Engineer: The target is an HTH merR-type domain-containing protein from Bacillales: MVVVKIGEYADLTGISKDTIRYYEKIGLLEPEIKNKHRNYKDNDAILINTIIKLKQTGFSLLEIKILFDWSKNLDQHKKLTQMEIQNVLQIKEIFQNKYAQIEQQENHIKQIKQVLLNANHKMEQLLERNKG

The starting nanobody, numbered sequentially along its chain, is: QVQLQESGGGLVQAGGSLRLSCAASGSLIISAIMGWYRQAPGKQREFVAISNFWDTLYAGSVKGRFTISRDNAKNTVYLQMNSLEPEDTAVYYCNVYYRGVSYWGQGTQVTVSA

This is the structural model for those sequences.
Amino acid sequence: MVVVKIGEYADLTGISKDTIRYYEKIGLLEPEIKNKHRNYKDNDAILINTIIKLKQTGFSLLEIKILFDWSKNLDQHKKLTQMEIQNVLQIKEIFQNKYAQIEQQENHIKQIKQVLLNANHKMEQLLERNKG
Amino acid sequence: QVQLQESGGGLVQAGGSLRLSCAASGSLIISAIMGWYRQAPGKQREFVAISNFWDTLYAGSVKGRFTISRDNAKNTVYLQMNSLEPEDTAVYYCNVYYRGVSYWGQGTQVTVSA
Repeated sequence: MVVVKIGEYADLTGISKDTIRYYEKIGLLEPEIKNKHRNYKDNDAILINTIIKLKQTGFSLLEIKILFDWSKNLDQHKKLTQMEIQNVLQIKEIFQNKYAQIEQQENHIKQIKQVLLNANHKMEQLLERNKG
Repeated sequence: QVQLQESGGGLVQAGGSLRLSCAASGSLIISAIMGWYRQAPGKQREFVAISNFWDTLYAGSVKGRFTISRDNAKNTVYLQMNSLEPEDTAVYYCNVYYRGVSYWGQGTQVTVSA
């Protein structure tokens, strides 16, 4: 495992030191503390990458916190309690809502693409009418 | 508390493929991080690939050639190694990071001949 200090880790991950510290403050990242220094490892890097990808998909940090807290305590090899079932339903609803939001964005992008295709066709028609 | 059993190593010609597997004993939580490290003779152990429940991360030297996957029901992680090169020759170690503790397998030898 590679162990680095926060400055080197910020350079490796491409996010600011302040952002890394904020993730620690809200409990999304729990680096090992050794000799009063934070040691960042490969397992911290995958968590940061996961947070970045979820934010890019449109999740808020609060939603990401809910997902991470849910996964920390769930043993999928055991029968779920009623409370754990309610937590899974909450997670499912978060995903369903994000999917609906992305689907709406996809429809808007499709509409924009059609406008551009039609505009290009009109330009081609103008060029054809003015050919030599 | 967590014991790891690797398998799938061996001798292969350059350009070939191998699939490594690692079964973890016991009950693991969803947030367990599982993956692979390797150590070539005279070199330090290096990161190859790791996976959590949501995502995967690869070392640059193997990206596009190696694929990590998980079977969470079986507590098993796989490493599909394609387009193998002699530089991939190493002992491959399974790793599980679970509840703040790293567990290591005994390693499986992968040898890639020219």

Where does it sit?

Analyst: CDR2 lies against the target's helical surface around Ile46, Thr50 and Lys53, while CDR1 meets target residues 70 to 76. All structures and binding outcomes here come from a prediction model, not from measurement.

Engineer: Binder Ser31 touches target Ser71, Asn52 contacts target Ile46 and hydrogen-bonds to Thr50, and Thr56 grazes the target. Do S31D, N52V and T56K give better affinity?

Analyst: No, far poorer predicted affinity, with no reliable pose. The three substitutions cannot be judged separately.

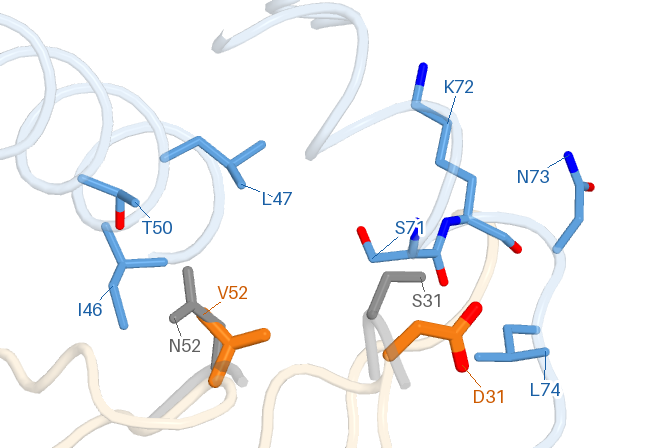
S31D and N52V near target Ile46, Thr50 and Ser71, with old side chains gray, new ones orange and target residues blue. In every panel, a dashed line is a polar contact in that particular model; some don't hold up in repeat predictions, and the text doesn't count them.

Engineer: Next come N52L, D55Q and L57N in CDR2. Asp55 forms a salt bridge with target Lys53, and Leu57 touches target Ala45 and Ile46. Stronger or weaker?

Analyst: Weaker, in the model. All three new residues land elsewhere, around target Val115. Losing charge pairing and hydrophobic contact may loosen the original site.

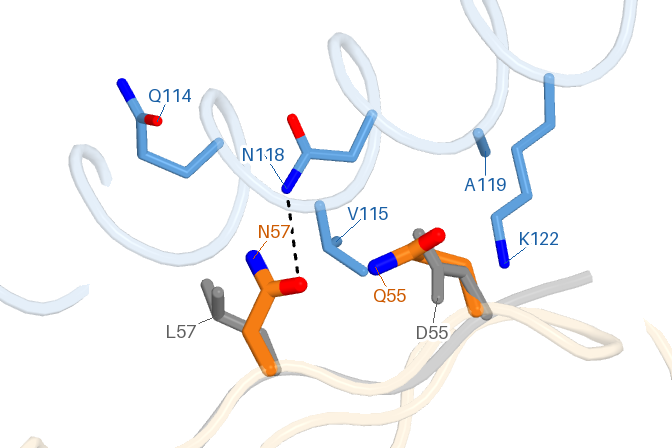
D55Q and L57N near target Val115, Asn118 and Ala119.

Engineer: Consider I30L, S31G and S102D. Binder Ile30 contacts target Trp70, Ser71, Leu74 and Gln76, while Ser102 in CDR3 brushes target Met1. Is binding raised, lowered or preserved?

Analyst: Preserved, as predicted. Leu30 keeps those contacts, it and Gly31 make backbone hydrogen bonds with target Ser71, and Asp102 pairs with target Lys41, without net benefit.

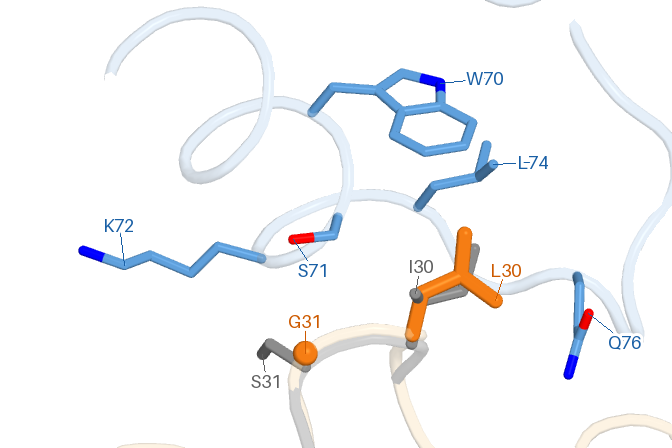
I30L and S31G near target Trp70, Ser71 and Leu74.

Engineer: Binder Ile29 rests on target Lys72 and Leu74, and Phe53 on target Trp70. Do I29V, F53S and L57P improve binding?

Analyst: No, predicted binding is much worse, and no pose is trustworthy. Smaller side chains may give up packing, and proline may strain CDR2.

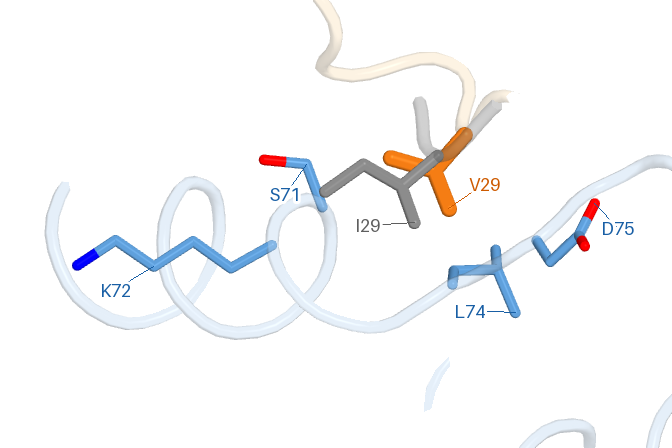
I29V near target Lys72 and Leu74.

Engineer: Does N52G alone, removing the side chain that meets target Ile46 and Thr50, give better affinity?

Analyst: No, far poorer computed affinity, without a dependable pose. Glycine probably leaves a gap against the helix and makes the loop floppier.

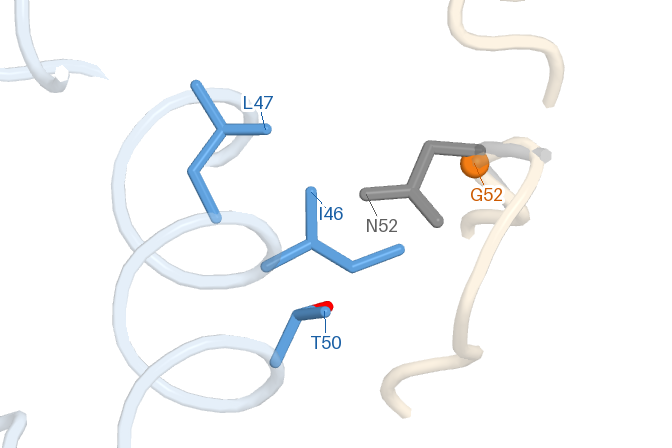
N52G near target Ile46, Leu47 and Thr50.

Engineer: Take L28N, S31Y and N95V. Binder Leu28 skims target Asp75 and His77, Ser31 meets target Ser71, and Asn95 skims target Met1. Stronger or weaker?

Analyst: Much weaker in the prediction, with no convincing placement. Tyrosine might crowd position 31, but that substitution is not isolated.

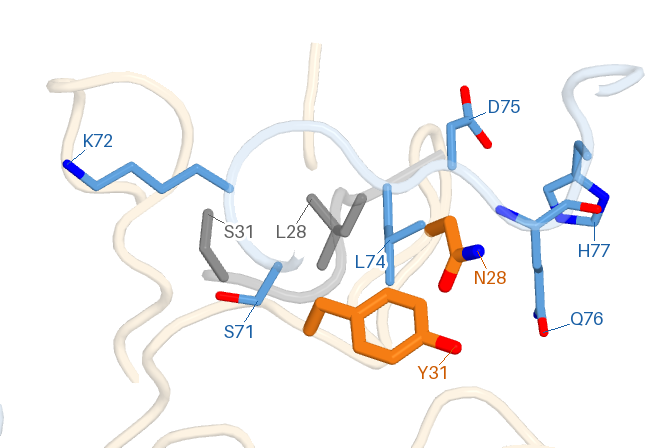
L28N and S31Y near target Ser71, Asp75 and His77.

Engineer: Consider F53I, replacing the ring against target Trp70. What happens to binding?

Analyst: Predicted binding drops. Ile53 finds no lasting contact, the pose shifts, and CDR1 loses contacts with target Trp70, Leu74 and Asp75. The flat ring probably supports the pose better than a branched chain.

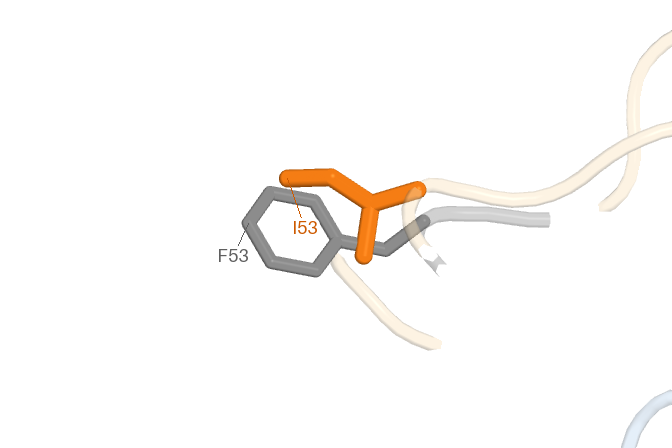
F53I, with no target residue near enough to draw.

Engineer: Binder Trp54 lies among target Thr50, Leu67, Phe68, Trp70 and Phe95. Does W54F with N52M and L57R improve binding?

Analyst: No, modelled binding is far worse, and the pose is unresolved. Shrinking a ring and putting charge beside target Ile46 could both hurt.

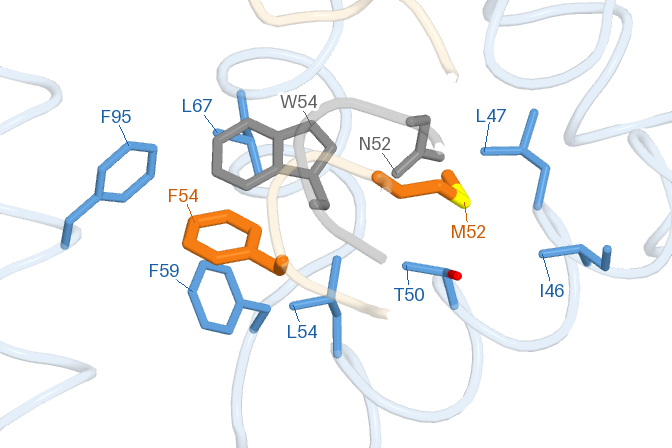
W54F and N52M near target Ile46, Thr50, Leu67 and Phe95.

Engineer: Binder Ser27 hydrogen-bonds to target Asp75. Do S27R, I30L and S102T give better affinity than the current lead, still our starting sequence?

Analyst: No, about equal predicted affinity. Arg27 forms a salt bridge with target Asp75, but Leu30 touches fewer residues and binder Ile33 loses target Ile46. Gains and losses may cancel.

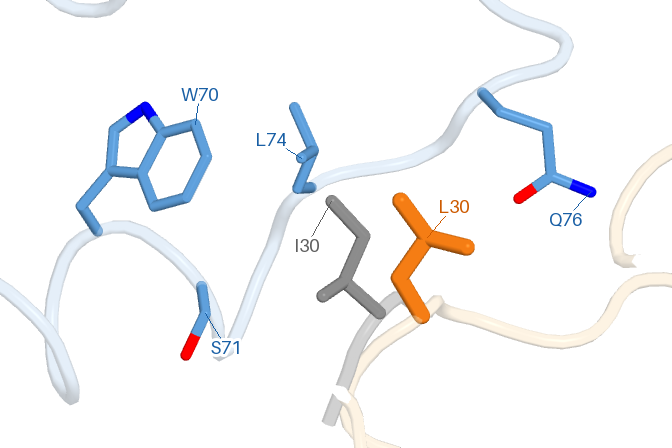
I30L near target Trp70, Leu74 and Gln76.

Engineer: What about L28S, W54F and L57F, at the light contact with target Asp75, the hydrophobic cluster and target Ile46, respectively? Stronger or weaker?

Analyst: Predicted to be weaker. Phe54 keeps most neighbors but loses target Trp70, and Phe57 touches target Ile46 and Asn49. Several CDR1 contacts disappear, suggesting the two loops fit interdependently.

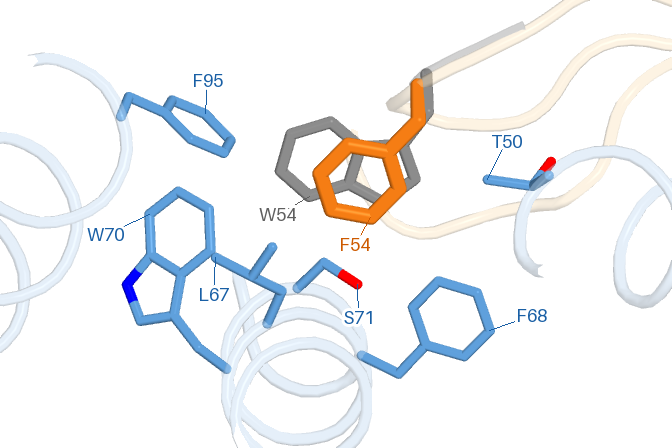
W54F near target Thr50, Phe68, Trp70 and Phe95.

Engineer: Consider I30A, S31A and N52G, trimming side chains that face target Leu74, Ser71 and Ile46, respectively. Which way does binding go?

Analyst: Sharply down in the model, with no credible pose. N52G does that alone, so we learn little about the alanines.

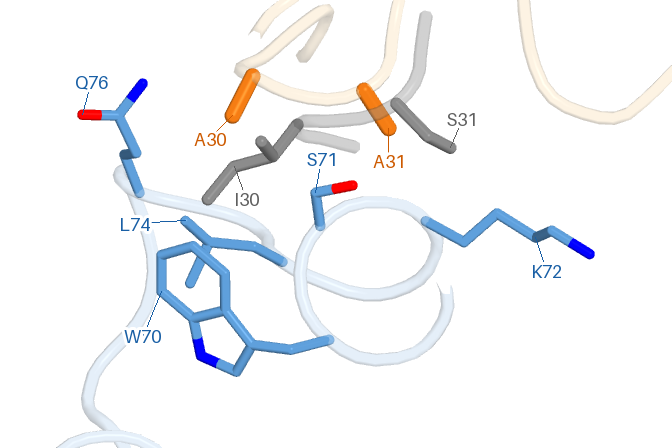
I30A and S31A near target Trp70, Ser71 and Leu74.

Engineer: Does N52Y, replacing the asparagine against target Ile46 and Thr50, improve binding?

Analyst: Yes, predicted binding improves, making this the current lead. Tyr52 contacts target Ile46, Leu47, Thr50 and Phe68. The pose shifts, bringing binder Ser31 onto target Phe68 at the cost of other CDR1 contacts. Filling this hydrophobic patch with a ring apparently outweighs asparagine's hydrogen bond.

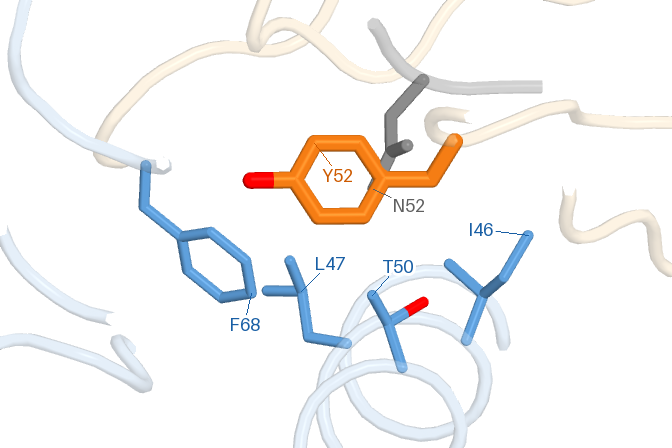
N52Y near target Ile46, Leu47, Thr50 and Phe68.

Engineer: Binder Thr56 only grazes target Ile46. Does T56G give better affinity than that lead?

Analyst: No, far poorer predicted affinity, and no reliable pose. Contacts do not explain it; threonine may help hold CDR2 in shape.

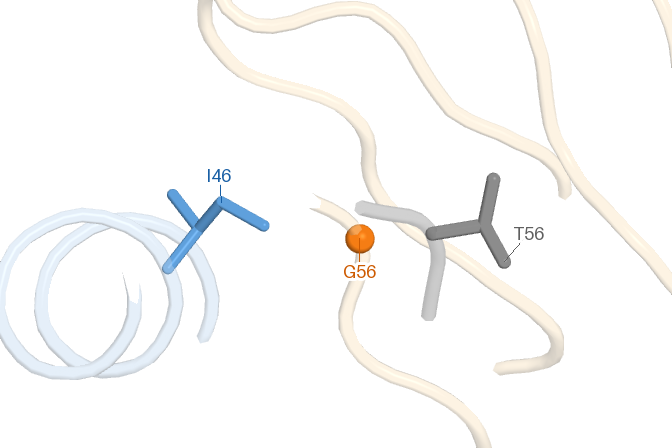
T56G near target Ile46.

Engineer: Now S31G, G100R and S102D. Binder Ser31 hydrogen-bonds to target Phe68's backbone, Gly100's backbone bonds to target Glu30, and Ser102 has no stable partner. Stronger or weaker?

Analyst: Stronger, by prediction, so all three enter the current lead. In a shifted pose, Arg100 forms a salt bridge with target Glu30, while Gly31 and Asp102 make only faint contact. That charge pair is a plausible reason, though not isolated.

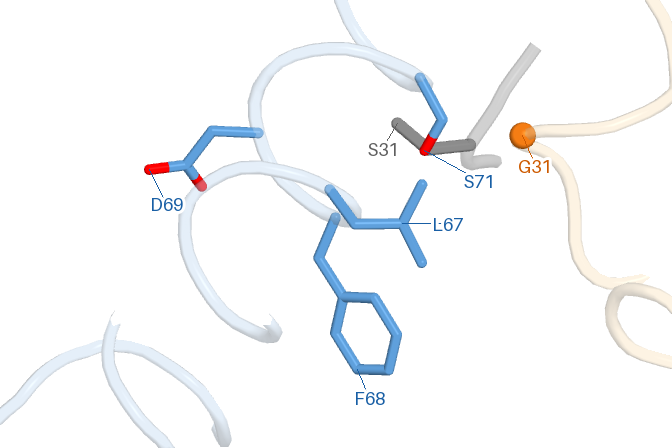
S31G near target Phe68, Asp69 and Ser71.

Engineer: Consider I29Y, L57M and Y98Q. Binder Ile29 now lacks a steady contact, Leu57 touches target Ile46, and Tyr98 lies on target Lys72, bonding to its backbone. Raised, lowered or preserved?

Analyst: Raised, in the model, and this becomes the current lead. Tyr29 spans target Lys72 to Asp75, Met57 covers target Ala45 and Ile46, and Gln98 lets go. Binder Ile30 and Gly31 gain backbone hydrogen bonds with target Leu74 and Ser71. A better seated CDR1 may explain it, but no single substitution earns the credit.

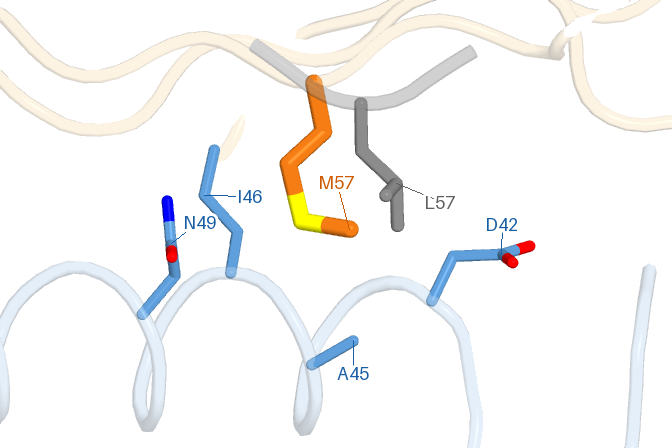
L57M near target Ala45 and Ile46.

Engineer: Binder Leu28 brushes target Leu74 and Asp75, Gly31 bonds to target Ser71, and Ile33 contacts target Asn43, Ile46 and Leu47. Do L28N, G31S and I33V improve binding?

Analyst: No, predicted binding worsens. Ser31 gains hydrogen bonds to target Leu67 and Phe68, but Val33 loses target Asn43, and Tyr29 leaves target Lys72 to Leu74. The lost packing probably outweighs the new bonds.

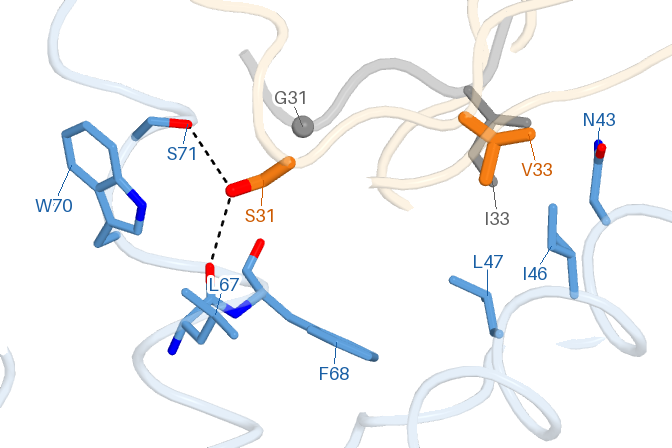
I33V and G31S near target Asn43, Ile46, Phe68 and Ser71.

Engineer: Which design is best overall?

Analyst: The one carrying I29Y, S31G, N52Y, L57M, Y98Q, G100R and S102D. It is predicted to bind far better than the start, with moderate confidence in its interface: QVQLQESGGGLVQAGGSLRLSCAASGSLYIGAIMGWYRQAPGKQREFVAISYFWDTMYAGSVKGRFTISRDNAKNTVYLQMNSLEPEDTAVYYCNVYQRRVDYWGQGTQVTVSA

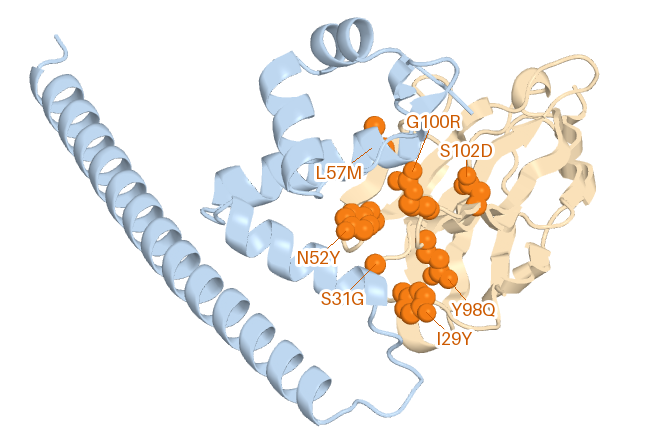
The final complex, target pale blue and binder pale orange, with substituted side chains as orange spheres.

Engineer: What does this target want from a binder?

Analyst: The predictions favor an aromatic CDR2. Tyr52 against target Ile46, Leu47 and Phe68 is the best supported gain, alongside Phe53 on target Phe68 and Ser71, and Trp54 on target Thr50 and Leu54. Hydrophobic binder residues at 33, 50 and 57 surround target Ile46.

With less direct evidence, they favor Tyr29, isoleucine or leucine at 30, and Gly31 along target residues 71 to 76, plus Asp55 facing target Lys53 and Arg100 facing target Glu30. They disfavor glycine at binder positions 52 and 56, isoleucine at 53, and combinations that trade away packing for polar contacts.